The target is a bacterial cytidine deaminase.

Target sequence: MDGNTGGTALTQKHRELIEAARAATAQAYARYSGFRVGAALLSEQGNVYTGCNVENVSYPVGVCAERNAIGAAVRAEGPGLRVAAVAVVAFNRRDEPSACSPCGECRQAIREFSGSAEVIYMGREGDMTVRTIAELLPDAFGSG

Starting binder: SREEIEYELYQIEKMYDDFYYYYENGEPSPPFFEEFGSFFRQIAFSGGFTKEDLEDFLKFKEEEMRELRRLLRQ

The two are predicted to dock like this:
């Protein structure tokens, strides 16, 4: 299973998180784009929370799957939430898996709750990739 | 209600025009980028929104606008 990924091989916990994210896509409100995105967040306490995208005809009002998963996690664990991992999966309007990584806003949202969280997503080659949030949000200027 | 259909039609037309501009020009218009920038960064830059997806999206919106316009003529 974990043969060719760069960096970090997929663990059993990663695979469970991916499946939870995949299951969450079934309930996405993707009326406008047809792209269903699901996310599953593993807290440092070991709990799993999920979210799906909720689109709006005015796109800035929509909420991505990752932020919805964070919202669920904060509601359950409170402001002391720390995030161990987030998996993201997406399917296009034809129900084919789509490459999808968190956007900059969602990367920042994840970073708020951990500087070392793992992010699991489908890369351009169609395989699941694991990166840390630090790798996805490298400092550009003035950072230590 | 009729007002709800009119509101939705207006929003779908705006969405269609923005994506059509992107389709024709290979880059988003300034208002489109301001409104849909996160979609671009999450899906399109990841390679998950192909030209086939964009063409399918435009066709889908054309069909939606056609149906909404039909309802308004009732």
């Amino acid at each position: 299973m974990d043969g060719n990924t760069g960096g970090t091989a997929l663990t059993q916990k990663h695979r469970e998180l991916i499946e939870a994210a995949r299951a969450a896509t079934a309930q996405a409100y993707a009326r406008y784009s047809g792209f269903r995105v699901g996310a599953a967040l593993l807290s440092e306490q070991g709990n799993v929370y999920t979210g799906c995208n909720v689109e709006n005809v005015s796109y800035p009002v929509g909420v991505c799957a990752e932020r919805n998963a964070i919202g669920a996690a904060v509601r359950a664990e409170g402001p002391g939430l720390r995030v161990a991992a987030v998996a993201v999966v997406a399917f296009n309007r034809r129900d084919e898996p789509s490459a999808c990584s968190p956007c900059g806003e969602c990367r920042q949202a994840i970073r708020e709750f951990s500087g070392s969280a793992e992010v699991i997503y489908m890369g351009r080659e169609g395989d699941m990739t694991v990166r840390t949030i630090a790798e996805l949000l490298p400092d550009a200027f003035g950072s230590g | 209600s009729r007002e709800e259909i009119e509101y939705e039609l207006y929003q779908i037309e705006k969405m269609y025009d923005d994506f059509y501009y992107y389709y024709e020009n290979g880059e988003p218009s300034p208002p489109f980028f301001e409104e849909f920038g996160s979609f671009f960064r999450q899906i399109a830059f990841s390679g998950g929104f192909t030209k086939e997806d964009l063409e399918d999206f435009l066709k889908f919106k054309e069909e939606e606008m056609r149906e909404l316009r039909r309802l308004l003529r009732q």

Every structure and every change in binding described here is a computed prediction, not a measurement.

## Variant 1: position 61

K61L, in binder helix 4: a probable improvement in predicted binding. Lys61 hydrogen bonds to the backbone of target Tyr32, whereas leucine makes no lasting contact. Salt bridges to target Arg93 and Arg94 also disappear, but helix 1 gains packing on target Val57 and Ser58 and a hydrogen bond from binder Asp18 to target Tyr59. The benefit may therefore be indirect. This variant becomes the parent, the design on which further substitutions are made.

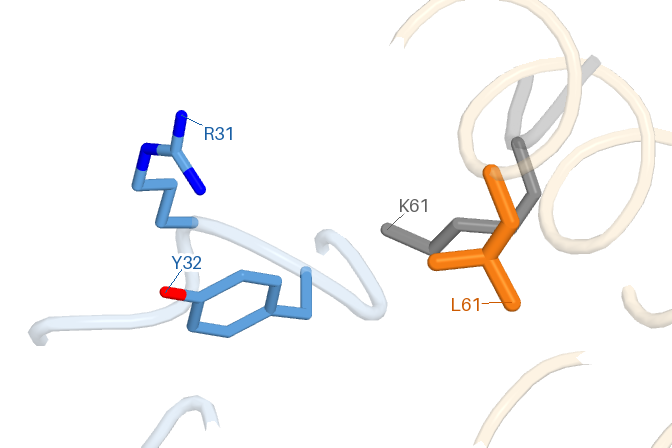
K61L, with the old side chain in gray, the new one in orange, and target Arg31 and Tyr32 in blue. Each close-up shows one of several predicted models, with close polar atoms joined by dashes; some don't hold up in repeat predictions, and the text doesn't count them.

## Variant 2: positions 36 and 38

Summary for F36M with S38P: a predicted improvement. In helix 2, Met36 only grazes target Tyr59, where phenylalanine packed. Pro38, like serine, has little target contact, while binder Phe40 gains packing on target Glu55. Proline may steady the start of helix 3, though neither substitution is tested alone. Both are carried forward.

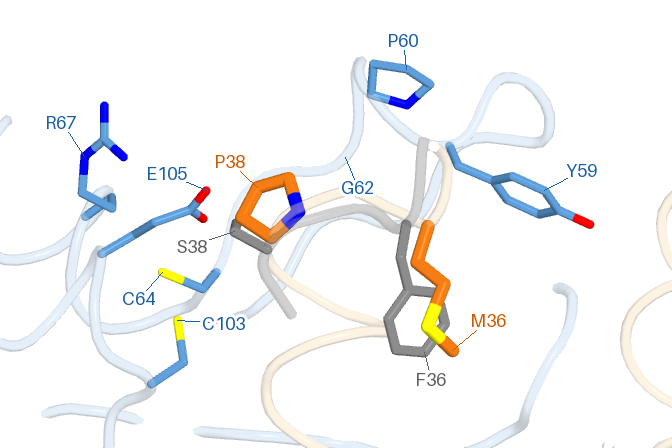
F36M and S38P near target Tyr59, Pro60, Gly62, Cys103 and Glu105.

## Variant 3: positions 15 and 35

M15K with E35Q likely disfavors complex formation, by a large predicted margin. In helix 1, Met15 lies against target Tyr32, Val57 and Tyr59. Lysine keeps Tyr59 and hydrogen bonds to the Val57 backbone, but loses Tyr32. Position 35, in helix 2, has only glancing contact either way, so a charge in a hydrophobic patch is the more plausible cause. The parent stays.

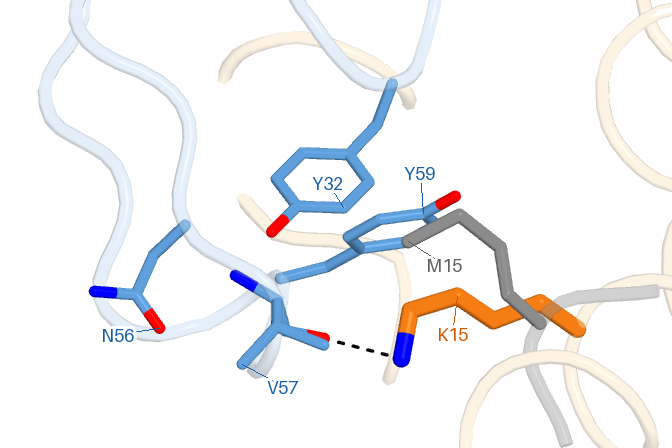
M15K among target Tyr32, Asn56, Val57 and Tyr59.

## Variant 4: positions 32 and 38

Taken together, F32Q and P38G appear to weaken predicted binding. Glutamine in helix 2 gives up most of the packing of binder Phe32 on target Tyr59. Glycine retains only a faint touch on target Glu105, and its flexibility may loosen helix 3. Either could be responsible, and neither is kept.

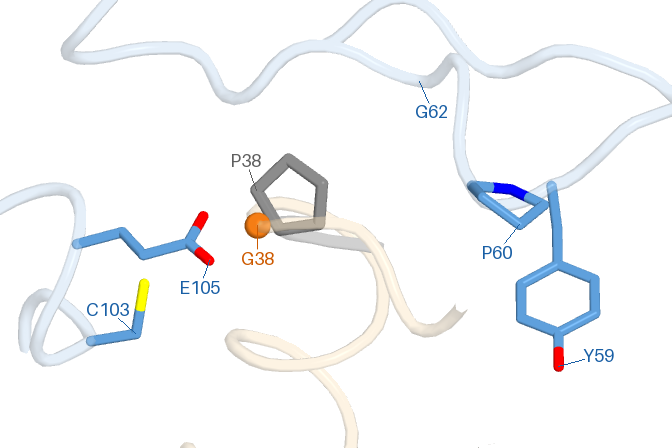
P38G near target Tyr59, Pro60, Gly62, Cys103 and Glu105.

## Variant 5: positions 36 and 38

M36A with P38L on this target: a probable impairment in modelled binding. Binder Ala36 settles against target Tyr59, and Leu38 packs against target Cys64, Arg67, Cys103 and Glu105. However, binder Phe40 loses its packing on target Glu55, as does binder Gln42 on target Cys103. The new contacts may come at the expense of more useful ones. The parent is unchanged.

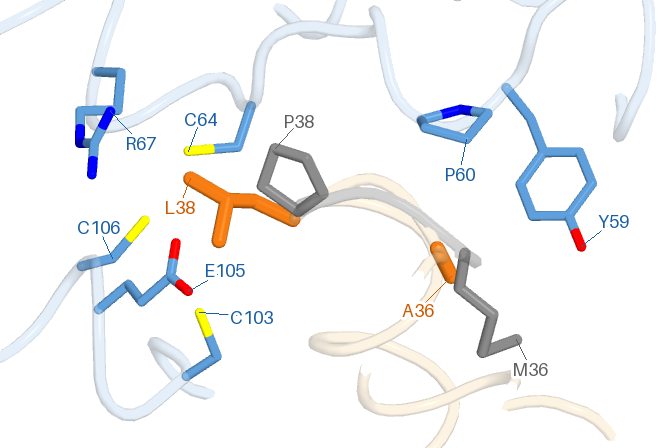
M36A and P38L with target Tyr59, Cys64, Arg67, Cys103 and Glu105.

## Variant 6: positions 40 and 42

Summary for F40W with Q42F, both in helix 3: a predicted setback. Tryptophan keeps the contacts of Phe40 and adds target Ser33. Binder Gln42 hydrogen bonds to target Glu66 and the Ser101 backbone, and phenylalanine occupies the same site without being able to make those bonds. Leaving these polar groups unpaired may explain the result. Both substitutions are dropped.

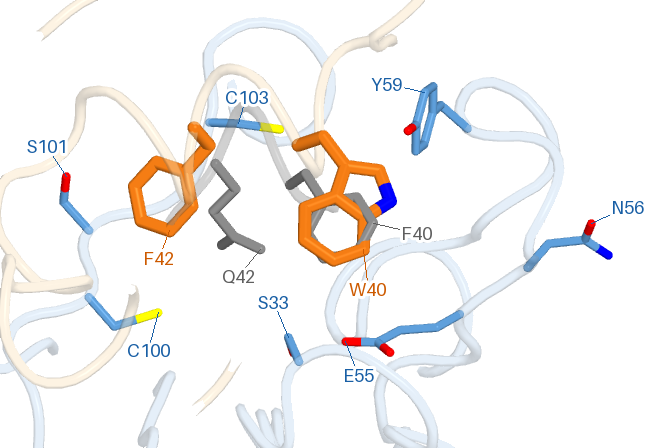
F40W and Q42F with target Ser33, Glu55, Tyr59, Cys100, Ser101 and Cys103.

## Variant 7: positions 39 and 47

F39K with G47Y is predicted to strongly disfavor complex formation. Phe39, in helix 3, rests against target Val37, Asn53 and Glu55, and lysine leaves that site for target Tyr59. In the following loop, Tyr47 trades glycine's backbone hydrogen bond to target Arg124 for packing on target Cys100. Vacating the Phe39 site and straining the loop could both contribute. The parent stands.

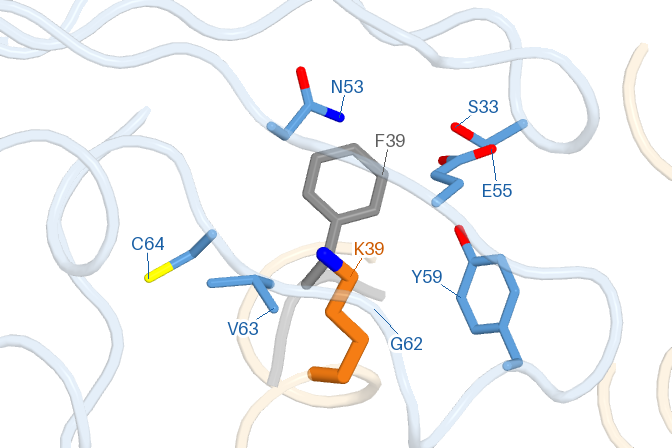
F39K with target Asn53, Glu55, Tyr59, Gly62 and Val63.

## Variant 8: positions 50 and 53

As a pair, T50W and D53S appear to disfavor binding in the model. Asp53, in helix 4, packs against target Phe35 and hydrogen bonds to target Asn92, while the shorter serine hardly reaches either. Loop residue Trp50 finds no stable partner to compensate. The lost Asp53 contacts are a reasonable explanation, and the pair is set aside.

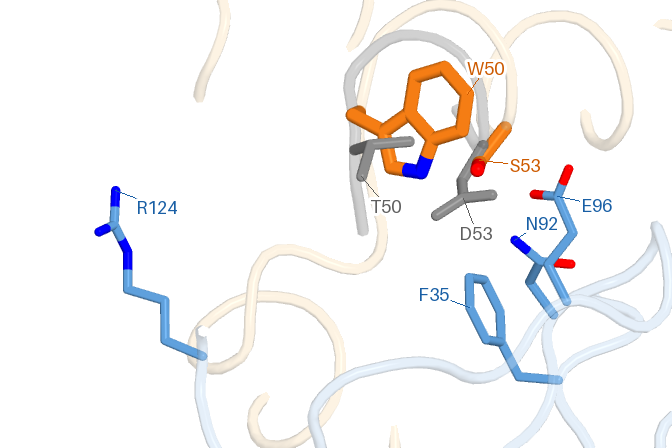
T50W and D53S with target Phe35, Asn92, Glu96 and Arg124.

## Variant 9: positions 14 and 46

K14H with S46T: a probable impairment of computed binding. Position 14, in helix 1, only brushes target Tyr59 with either side chain. Ser46, in helix 3, hydrogen bonds to the backbone and side chain of target Ser101, whereas threonine merely packs there. Its extra methyl group may turn the hydroxyl away. Neither substitution is retained.

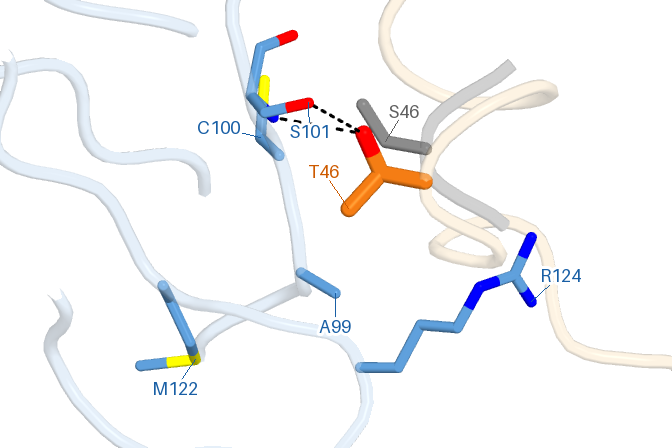
S46T beside target Ala99, Cys100 and Ser101.

## Variant 10: positions 40 and 43

Summary for F40Y with I43L, both in helix 3: a predicted improvement. Tyr40 preserves the ring's packing on target Glu55 and Tyr59 and adds a hydrogen bond to Glu55. Leu43 keeps target Phe35 but releases Cys100, and binder Ser46 shifts its hydrogen bonding from target Ser101 to the Ala99 backbone. Pairing a hydroxyl with a nearby carboxylate is an attractive explanation, although leucine may share the credit. This variant is the new parent.

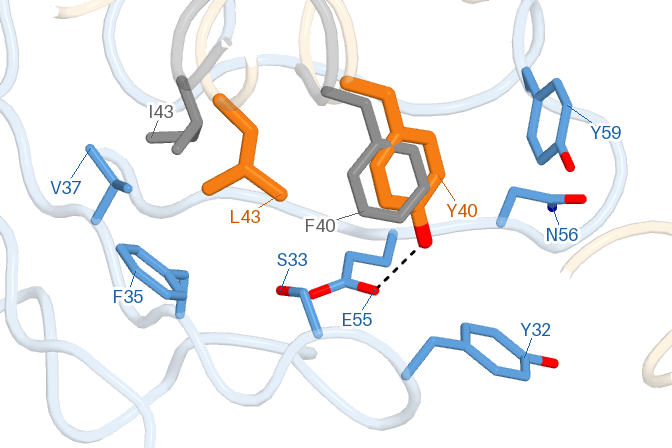
F40Y and I43L with target Ser33, Phe35, Glu55 and Tyr59.

## Variant 11: positions 53 and 60

D53Y with F60I, both in helix 4, likely disfavors complex formation, and the predicted loss is large. Tyr53 stays on target Phe35 but exchanges the hydrogen bond to target Asn92 for one to the Ser33 backbone. Ile60 keeps target Arg93 and loses Tyr32. Added bulk at one position and a missing ring at the other may seat the helix less well. The parent is retained.

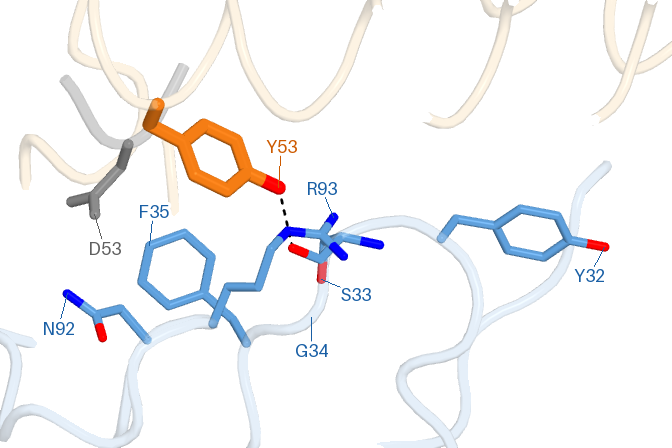
D53Y with target Ser33, Phe35, Asn92 and Arg93.

## Variant 12: positions 18 and 36

Taken together, D18S and M36F appear to weaken predicted binding greatly. Ser18, in helix 1, still hydrogen bonds to target Tyr59, and both new side chains pack against it, while binder Phe32 loses its contact with that ring. Competition for space is possible, but the contacts do not readily explain so large a loss. Neither substitution goes forward.

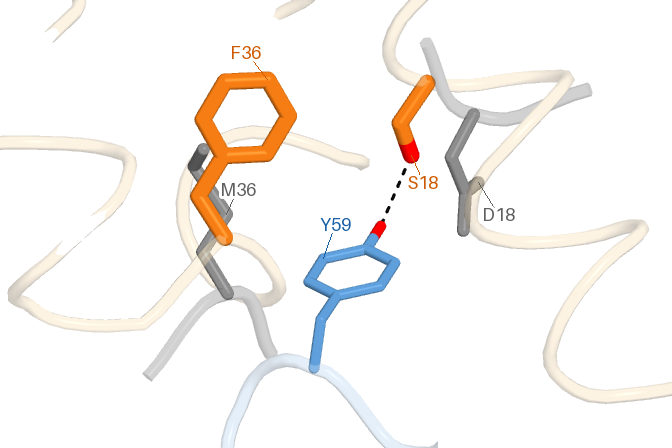
D18S and M36F around target Tyr59.

## Variant 13: positions 35 and 52

E35A with E52T on this target: a probable impairment, according to the prediction. In the current parent, Glu35 lies against target Tyr59, and Glu52 in helix 4 forms a salt bridge with target Arg94. The shorter replacements scarcely reach these partners, so lost packing, lost charge pairing or both may be the cause. The parent stays.

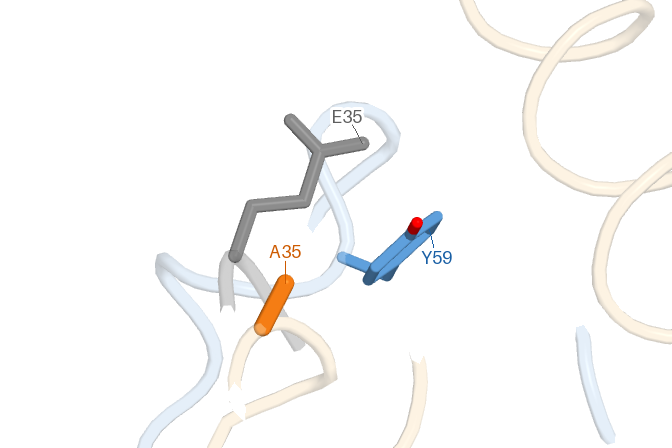
E35A beside target Tyr59.

## Variant 14: positions 39 and 48

Summary for F39I with G48A: an improvement in computed binding. Ile39 keeps target Asn53 and Glu55 and exchanges Val37 for Gly62 and Val63. In the loop, Ala48 packs against target Phe35, replacing glycine's backbone hydrogen bond to target Ser98. Binder Ser46 also regains its hydrogen bonds to target Ser101. A closer nonpolar fit at either site could account for the gain, and both substitutions enter the parent.

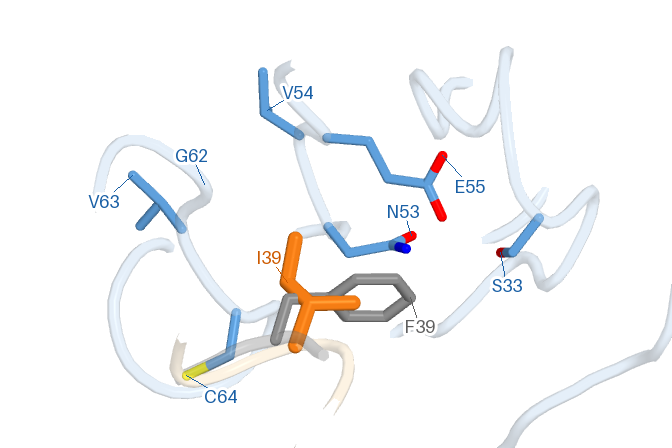
F39I among target Asn53, Glu55, Gly62 and Val63.

## Variant 15: positions 5 and 52

I5L with E52R is predicted to leave complex formation essentially unaffected. Position 5, in helix 1, has no persistent target contact before or after. Glu52 only skims target Arg94 in this parent. Arginine packs against it, bringing like charges close, but also forms a salt bridge with target Glu96. These effects may cancel, and the parent is kept as it is.

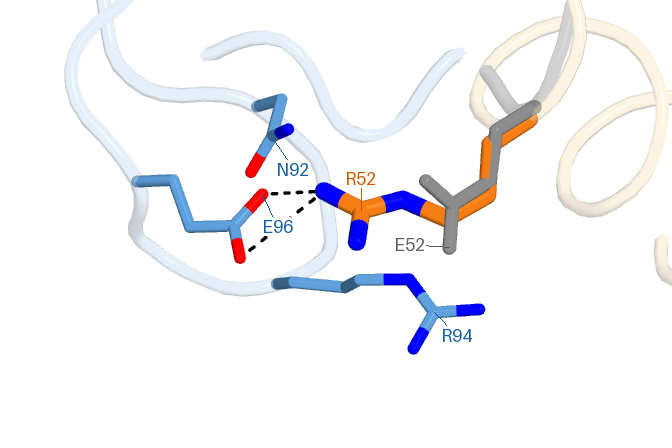
E52R with target Asn92, Arg94 and Glu96.

## Variant 16: positions 36 and 37

As a pair, M36S and G37I appear to disfavor binding strongly in the model. Ser36 packs against target Tyr59, and Ile37 spreads along target Tyr59 through Gly62, but binder Ile39 loses target Asn53 and Glu55. Gly37 links helices 2 and 3, and a branched side chain may distort this turn enough to displace Ile39. Both substitutions are discarded.

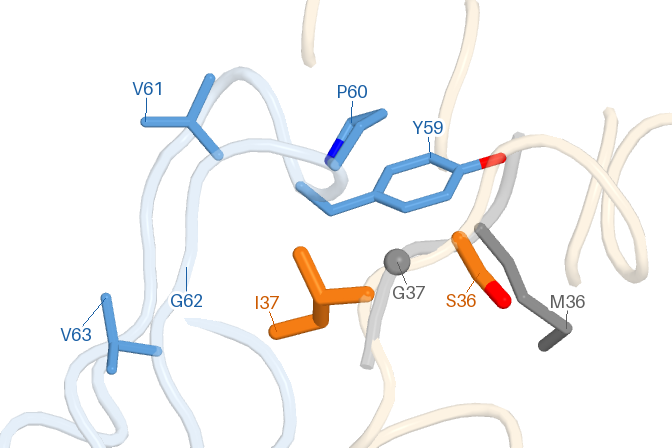
M36S and G37I with target Tyr59, Pro60, Val61 and Gly62.

## The resulting design and its interface

The best design is variant 14, which is predicted to bind far better than the starting binder. It carries F36M, S38P, F39I, F40Y, I43L, G48A and K61L.

Final binder: SREEIEYELYQIEKMYDDFYYYYENGEPSPPFFEEMGPIYRQLAFSGAFTKEDLEDFLKFLEEEMRELRRLLRQ

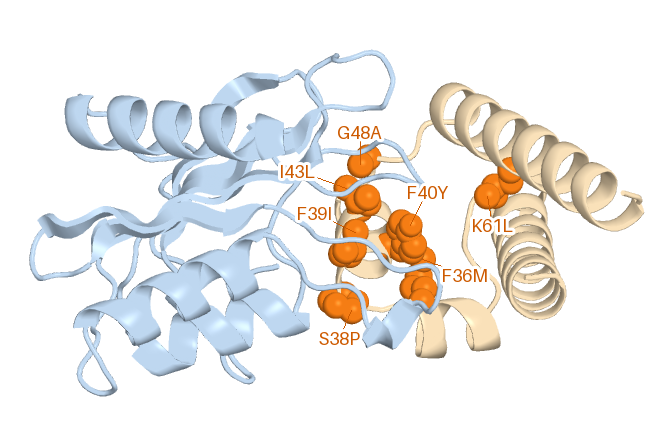
The whole final complex, with the target in pale blue, the binder in pale orange, and side chains that differ from the start as orange spheres.

Most substitutions come in pairs, so preferences at single positions are inferences. The predictions favor a helix 3 that combines nonpolar fit with well-placed hydrogen bonds. Binder Ile39 fills the site by target Asn53, Glu55, Gly62 and Val63. Binder Tyr40 bonds to target Glu55, binder Gln42 to target Glu66 and Ser101, and the small binder Ser46 to target Ser101.

Around that helix, they favor covering the target's aromatic residues. Binder Met15, Phe32 and Glu35 pack around target Tyr59, with binder Asp18 supplying a hydrogen bond. Binder Ile12, Met15, Phe57 and Phe60 meet target Tyr32. Binder Leu43, Ala48, Phe49 and Asp53 surround target Phe35, and Asp53 also bonds to target Asn92. Acidic binder residues pair with target Arg31 and Arg94, and binder Arg41 with target Glu105. Binder Met36, Gly37, Pro38 and Leu61 are favored despite little direct contact.

The predictions disfavor variants that put lysine at binder position 15 or 39, replace the hydrogen bonding side chains at 42, 46 or 53, or add bulk at 37 or 38. Extra contacts are a poor guide by themselves, because variants that gain them while unseating helix 3 residues can have weaker predicted binding.